Client: The target is a polyketide cyclase from Micromonosporaceae: MTTVDVTVLIDRPIEEVYGFVTDLRNEPKWWLGVSRAERLAGDGGVGTRYTLEAKLLGLSVPTDIEVTEADPPHRLTIVAGGKMPYVCRYAFQPGAKGTELSVTAEIESKFPWRYLGPVLTLVMRHHLRRLNRILAN

My starting antibody Fv, numbered sequentially along each chain: VH: EVQLQQSGPELVKPGASVKMSCKASGYTFTSSEINWVKQSHGKSLEWIGRIHPLIDRTFYNQKFKGKATLTVDKSSRTAHMELRSLTSADSALYFCVRLEFNPSGSYEYWGQGTTVTVSS VL: DILLTQSPAILSVSPGERVSFSCRASQSISDNLHWYQQRTNGSPRLVIKYAKTLESGIPSRFSGSGSGTDFTLSINSVESEDIADYYCQQPKSPYYTFGGGTKLEIK

In silico complex, binder last:
């Protein structure tokens, strides 16, 4: 298990941040590597299912996702399958000027690389900063 | 190739418990859930519950809460179901199954089933 | 709980006939309905997923239709290998259910 834990301040109200981030159909808007996202079932609560497609070296790599916990507007947990299964936990709290978003991911890899955690943390931080720019405008 | 290999038949007495196993191979065990399904002789299929091996998250059919307990052992790539307080109504064929519902693909694989016979 | 009611309990048809299986949900499940076939002494296998999508390796004589609460599995021209029990199943997470099944027989 490789753990990634990043916190960012988003300059928007908690309900808006929660609604945008936890609707995974928005992922292509703020994740550069996600080319398509589709909701297969559900309305955002427990049991909601998505398929995301990421581009890796020109290949489309689908990842199936299920929402396993939801407590709007404060928490969402998703579990993803595929070649590198992971759990991702989103936590939202009111902050001084907006929303404090904490994202914790636990990733299982067959071939763990010692720099995988640090690299994924930088990638997550980059995309969360991009998310703030998108939502603050 | 994907396989779900279930443990052998069980002959048990009323009131006892039984724990059966489902060993997975040919795929990443933590990438998808394992479901358990009951089939009584000549009767329909009943969904018992499911477990996601990555985080041990379980969901149970209300009818089987207190009757069935689902667990996983990641190191041996094995799912388990324990049935407690057995009665003759628990005599059935029990399947473990990998179910994934994706319009563009499917990862449906059934175990061969474990027969449980509760003798008086 | 979402209940699935299959009807009729038994379908008896001659080879080559068209047959239809009915499944009704107690509340709307959109297109979240799958159909399984189980031959005698076999494990169930997926035939139709998401109400209408034919599973790979299943003959084109099988088709599915419906949405919401009323769903139909059809076999255009029944063959002897189609003798089996047929089940609908709803996977509207997090809790799944199966229908009671319909047995297909040849007269």
């Amino acid at each position: 298990m490789t753990t990634v834990d990043v916190t960012v301040l988003i300059d928007r109200p908690i309900e808006e941040v929660y609604g945008f981030v936890t609707d995974l159909r928005n992922e292509p808007k703020w994740w550069l590597g996600v080319s398509r996202a589709e909701r297969l079932a559900g309305d955002g609560g427990v049991g909601t299912r998505y398929t995301l497609e990421a581009k890796l070296l020109g290949l489309s790599v689908p990842t199936d996702i299920e929402v396993t916990e939801a407590d709007p507007p404060h928490r969402l947990t998703i579990v993803a399958g595929g070649k590198m299964p992971y759990v991702c936990r989103y936590a939202f709290q009111p902050g001084a000027k907006g929303t404090e978003l904490s994202v914790t991911a636990e990733i299982e890899s067959k071939f763990p690389w010692r720099y995988l955690g640090p690299v994924l943390t930088l990638v997550m931080r980059h995309h969360l900063r991009r998310l703030n720019r998108i939502l603050a405008n | 190739e994907v396989q779900l290999q279930q443990s052998g038949p069980e002959l048990v007495k009323p009131g006892a418990s039984v724990k059966m196993s489902c060993k997975a191979s040919g795929y990443t065990f933590t990438s998808s859930e394992i479901n358990w399904v009951k089939q009584s002789h000549g009767k329909s299929l009943e969904w018992i519950g499911r477990i996601h091996p990555l985080i041990d998250r379980t969901f149970y059919n209300q009818k089987f809460k207190g009757k069935a307990t689902l667990t996983v052992d990641k190191s041996s790539r094995t799912a388990h179901m324990e049935l407690r307080s057995l009665t003759s109504a628990d005599s059935a064929l029990y399947f473990c199954v990998r179910l994934e519902f994706n319009p563009s693909g499917s990862y449906e694989y059934w175990g061969q089933g474990t027969t449980v016979t509760v003798s008086s | 709980d979402i209940l699935l009611t299959q009807s009729p309990a038994i379908l008896s048809v001659s080879p080559g006939e068209r047959v239809s299986f009915s499944c009704r949900a107690s509340q709307s499940i959109s297109d979240n309905l799958h159909w399984y076939q189980q031959r005698t002494n076999g494990s169930p296998r997926l035939v139709i997923k998401y109400a209408k999508t034919l599973e790979s390796g299943i003959p084109s004589r099988f088709s599915g239709s419906g949405s919401g609460t009323d769903f139909t599995l059809s076999i255009n021209s029944v063959e002897s290998e189609d003798i089996a029990d047929y089940y609908c199943q709803q996977p509207k997470s997090p809790y799944y259910t199966f229908g009671g099944g319909t047995k297909l027989e040849i007269k």

Consultant: Nothing here is measured; all structures and effects on binding are model predictions.

Client: Does heavy L54I + I55K reduce affinity for the target?

Consultant: Yes, predicted affinity falls sharply. In CDR-H2, heavy Leu54 rests against target Pro85, Tyr86 and Val87, and heavy Ile55 against target Thr68, Val79 and Val87. The variant has no reliable pose. Lysine's charge may suit this largely nonpolar patch poorly, but neither substitution is tested alone.

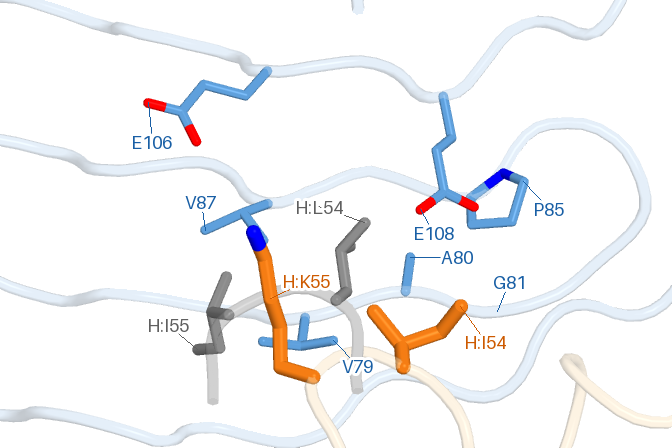
Heavy L54I + I55K near target Val79, Pro85 and Val87, with old side chains gray, new ones orange and target residues blue. These views use one predicted model apiece and draw its polar contacts as dashes; the discussion ignores those that don't recur across predictions.

Client: Rank heavy T28I + T30D + Y107H against the best design so far.

Consultant: The starting design is predicted to bind far more strongly. In CDR-H1, heavy Thr28 touches target Pro85 and heavy Thr30 hydrogen-bonds to target Glu108; heavy Tyr107 has no steady contact. The variant's placement is uncertain. Aspartate could repel that glutamate, though the other substitutions may contribute.

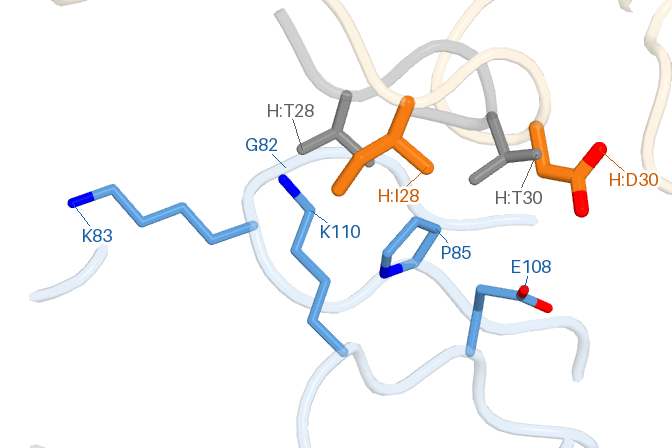
Heavy T28I + T30D beside target Pro85, Glu108 and Lys110.

Client: Say whether heavy L54F alone raises binding.

Consultant: It doesn't; it lowers predicted binding greatly, leaving no dependable pose. Phenylalanine is hydrophobic like leucine, so its rigid ring is probably too bulky for the space beside target Pro85, Tyr86 and Val87.

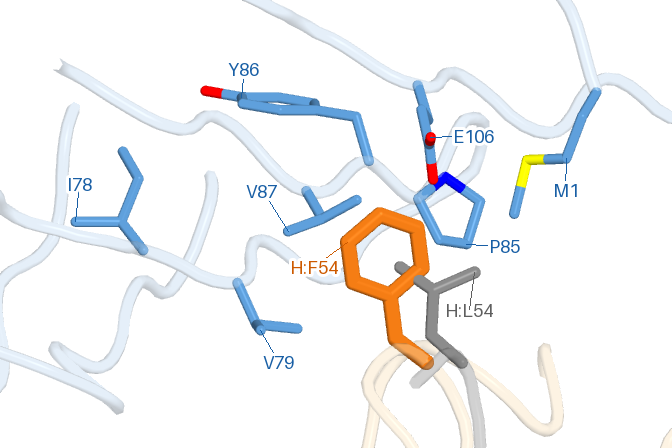
Heavy L54F, overlaid on the earlier pose, near target Pro85, Tyr86 and Val87.

Client: What happens with heavy T30R + L54F + light S93N?

Consultant: Predicted binding deteriorates badly. Arginine could in principle pair with target Glu108, the partner of heavy Thr30, but no convincing complex emerges. Light Ser93 has no steady contact to lose. Since heavy L54F is damaging alone, this says little about the other two.

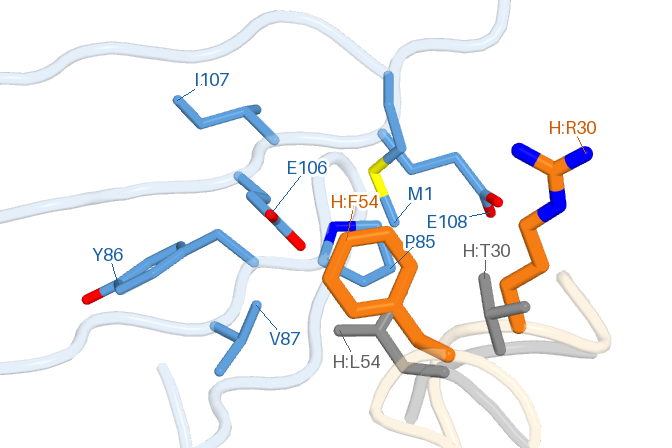
Heavy T30R + L54F, overlaid on the earlier pose, near target Pro85, Val87 and Glu108.

Client: Can I order heavy T28I + S31N + I55T without worrying about losing binding?

Consultant: No, expect a large drop. These positions originally touch target Pro85, Gly81 and the patch around Val79, respectively, and the variant cannot be placed confidently. Asparagine adds bulk beside the target's glycine and threonine adds polarity beside its valines; either might hurt.

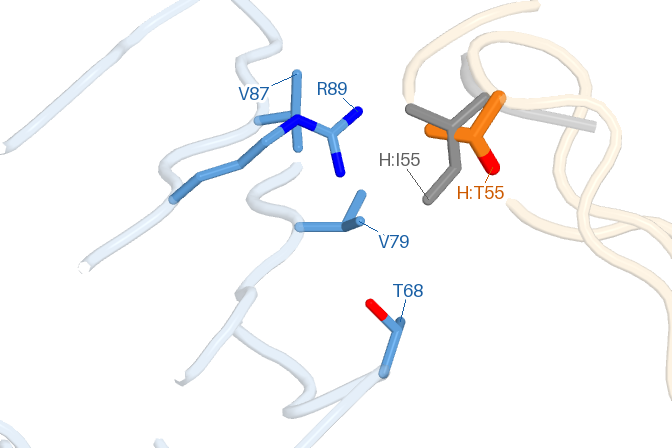
Heavy I55T, overlaid on the earlier pose, near target Thr68, Val79 and Val87.

Client: If heavy E33D + R50E + N102M were the only difference, would binding remain the same?

Consultant: No, it is predicted to decrease steeply. Heavy Glu33 and Arg50 form salt bridges with target Arg49 and Glu66, respectively, and heavy Asn102 hydrogen-bonds to target Asp64. Shortening the first, reversing the second's charge and making the third nonpolar plausibly disrupts this network, though no trustworthy pose shows how.

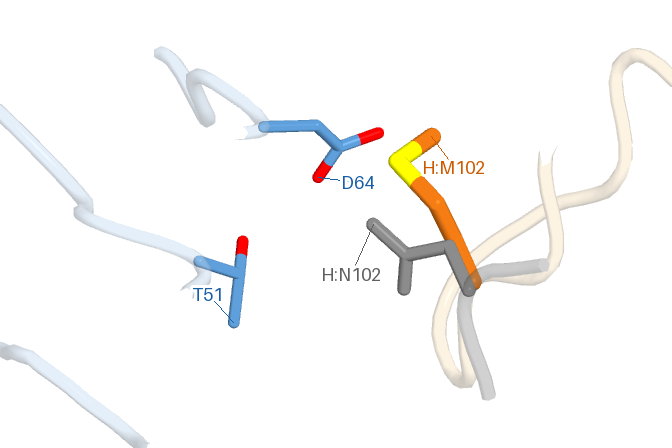
Heavy N102M, overlaid on the earlier pose, near target Thr51 and Asp64.

Client: Does heavy S32A + I55A reduce affinity?

Consultant: No, it raises predicted affinity, and this becomes the best design so far. Heavy position 32 has no steady contact before or after, while heavy Ala55 only grazes target Val79 and Val87. Heavy His52 trades its contact with target Val79 for a hydrogen bond to Glu66. Heavy Ser31 leaves target Gly81, and heavy Glu33 loses its salt bridge. Smaller side chains may let the loops settle differently, but the contacts don't fully explain the gain.

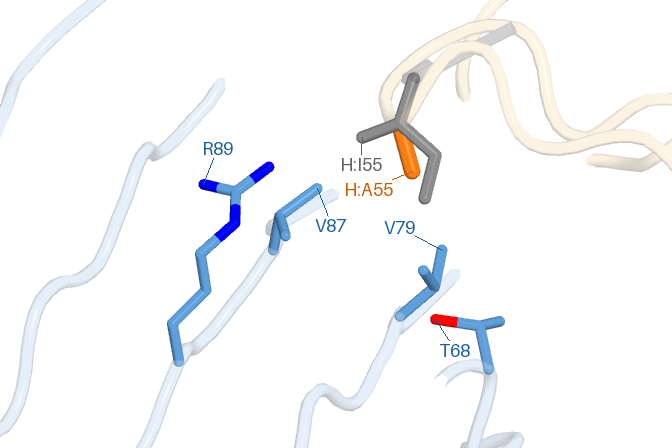
Heavy I55A near target Thr68, Val79 and Val87.

Client: Rank heavy R50N against that design.

Consultant: The best design so far is far stronger in the predictions. Heavy Arg50 forms a salt bridge with target Glu66, despite lying near the positive target Arg49. Short, neutral asparagine cannot supply that bridge, and the pose becomes unreliable. The attraction apparently outweighs the nearby repulsion.

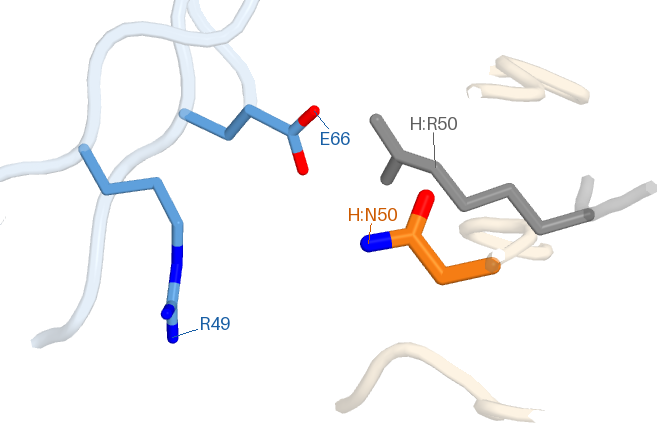
Heavy R50N beside target Arg49 and Glu66.

Client: Say whether heavy T30V + N102G + light P91T raises binding.

Consultant: It does in the model, so all three carry forward. Heavy Val30 gives up threonine's hydrogen bond to target Glu108 but lies against both Glu108 and Pro85. Heavy Gly102 only brushes target Asp64, where asparagine sat snugly. Light Thr91 makes a backbone hydrogen bond with target Arg49, which proline hardly reached.

The binder also shifts, bringing heavy His52, Ala55 and Pro103 against target Val79, Thr68 and Thr51, respectively, while heavy His52 and Arg57 lose hydrogen bonds. The overall fit may be better, but no single substitution can take credit.

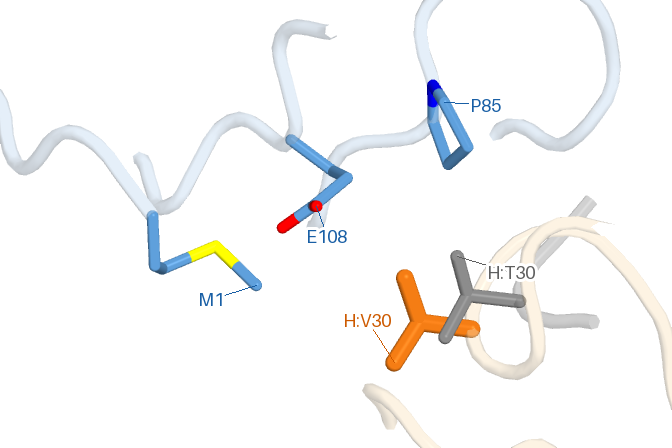
Heavy T30V near target Pro85 and Glu108.

Client: What happens when the binder carries heavy S31L?

Consultant: Binding is expected to deteriorate severely. Heavy Ser31 now sits against target Pro85, and with leucine there is no credible pose. Space beside this target loop probably favors a small residue, which also fits the earlier loss involving asparagine.

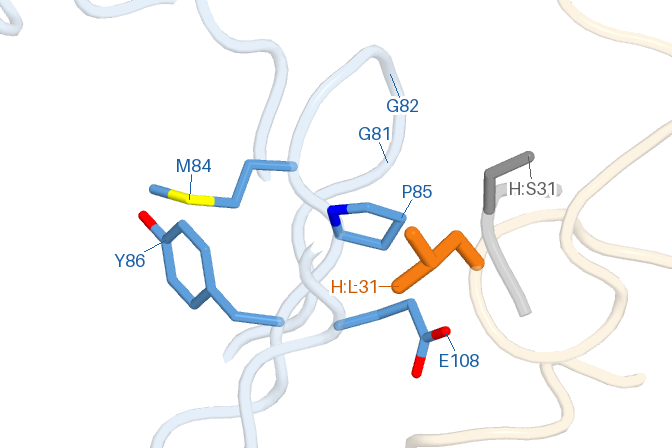
Heavy S31L, overlaid on the earlier pose, near target Gly81, Gly82 and Pro85.

Client: Can I order heavy R57Q + S104E without risking binding?

Consultant: No, predicted binding drops. Heavy Gln57 keeps arginine's contact with target Thr68 but loses Val46. In CDR-H3, heavy Ser104 hydrogen-bonds to target Asp64 through both backbone and side chain; glutamate loses those bonds and keeps only the contact with target Pro62. The binder shifts, undoing the recent packing gains of heavy His52, Ala55 and Pro103, though His52 regains its bond to target Glu66. An acid replacing an aspartate's partner is a plausible cause, but is not isolated.

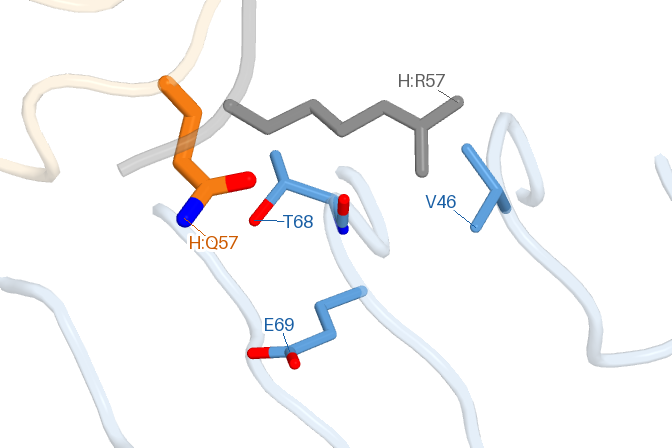
Heavy R57Q near target Val46 and Thr68.

Client: If heavy L54V were the only difference, would binding remain the same?

Consultant: No, it is predicted to increase, making this the best design so far. Heavy Val54 keeps target Pro85 and Tyr86 and exchanges Val87 for Val79. Heavy Ala55 moves from target Thr68 onto Val87, and heavy His52 bonds to target Glu66 again, although light Lys92 loses a backbone bond to target Arg49. Compared with leucine or phenylalanine, the compact valine seems to let the loop seat better.

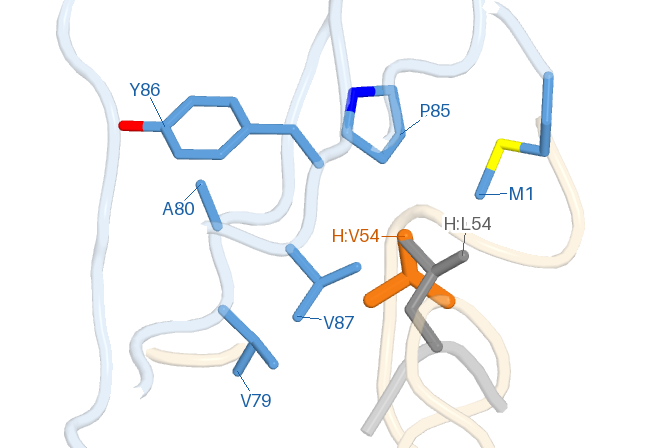
Heavy L54V near target Val79, Pro85, Tyr86 and Val87.

Client: Does heavy V54W + light Y96D reduce affinity?

Consultant: Yes, drastically in the predictions, with no well-defined pose. Tryptophan probably overcrowds heavy Val54's site, as phenylalanine seems to. Light Tyr96 hydrogen-bonds to target Arg49, and aspartate may be too short to reach it despite the favorable charge. Either could be responsible.

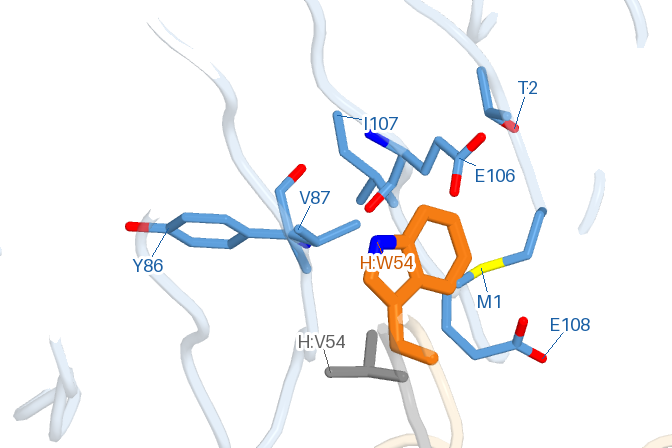
Heavy V54W, overlaid on the earlier pose, near target Tyr86, Val87 and Glu106.

Client: Rank heavy R57E + S104K against the best design so far.

Consultant: The best design so far has stronger predicted binding. Heavy Glu57 still touches target Thr68 and gains a salt bridge with Arg89, but loses arginine's hydrogen bond to the Thr68 backbone and sits near the negative Glu69. Heavy Lys104 loses serine's contacts with target Pro62 and Asp64. Neither charge at heavy 104 preserves the bonds to Asp64, suggesting that serine's size and hydroxyl matter, though both trials also change heavy Arg57.

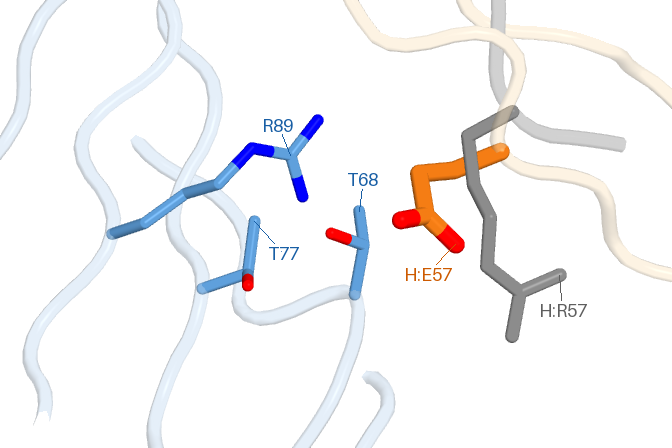
Heavy R57E near target Thr68 and Arg89.

Client: Which design is best overall?

Consultant: The one with heavy T30V + S32A + L54V + I55A + N102G + light P91T. It has a confidently modelled interface and far better predicted binding than the start: VH: EVQLQQSGPELVKPGASVKMSCKASGYTFVSAEINWVKQSHGKSLEWIGRIHPVADRTFYNQKFKGKATLTVDKSSRTAHMELRSLTSADSALYFCVRLEFGPSGSYEYWGQGTTVTVSS VL: DILLTQSPAILSVSPGERVSFSCRASQSISDNLHWYQQRTNGSPRLVIKYAKTLESGIPSRFSGSGSGTDFTLSINSVESEDIADYYCQQTKSPYYTFGGGTKLEIK

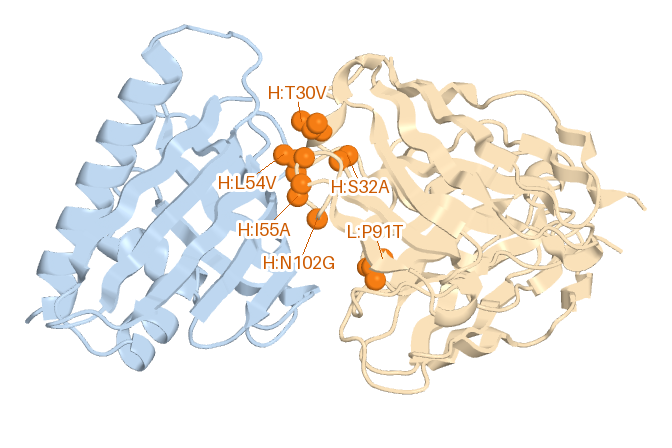
The final complex, with the target pale blue, the binder pale orange and changed side chains as orange spheres.

Client: What does this target want from a binder?

Consultant: The predictions favor compact nonpolar residues against target Val79 and Pro85 through Val87: valine at heavy 54 and, with less direct evidence, alanine at heavy 55 and valine at heavy 30. Small heavy Ser31 fits beside the target loop, making a backbone hydrogen bond with Gly82.

They also favor specific polar partners: heavy Arg50 and His52 for target Glu66, heavy Ser104 for target Asp64, heavy Arg57 for the backbone of target Thr68, and light Tyr96 for target Arg49. Heavy Phe59 and Pro103 add packing against target Val46 and Leu40, respectively.

The predictions argue against aromatic rings at heavy 54, bulk at heavy 31 and losing the arginine at heavy 50. More tentatively, they disfavor long charged side chains at heavy 104 and polar ones at heavy 55.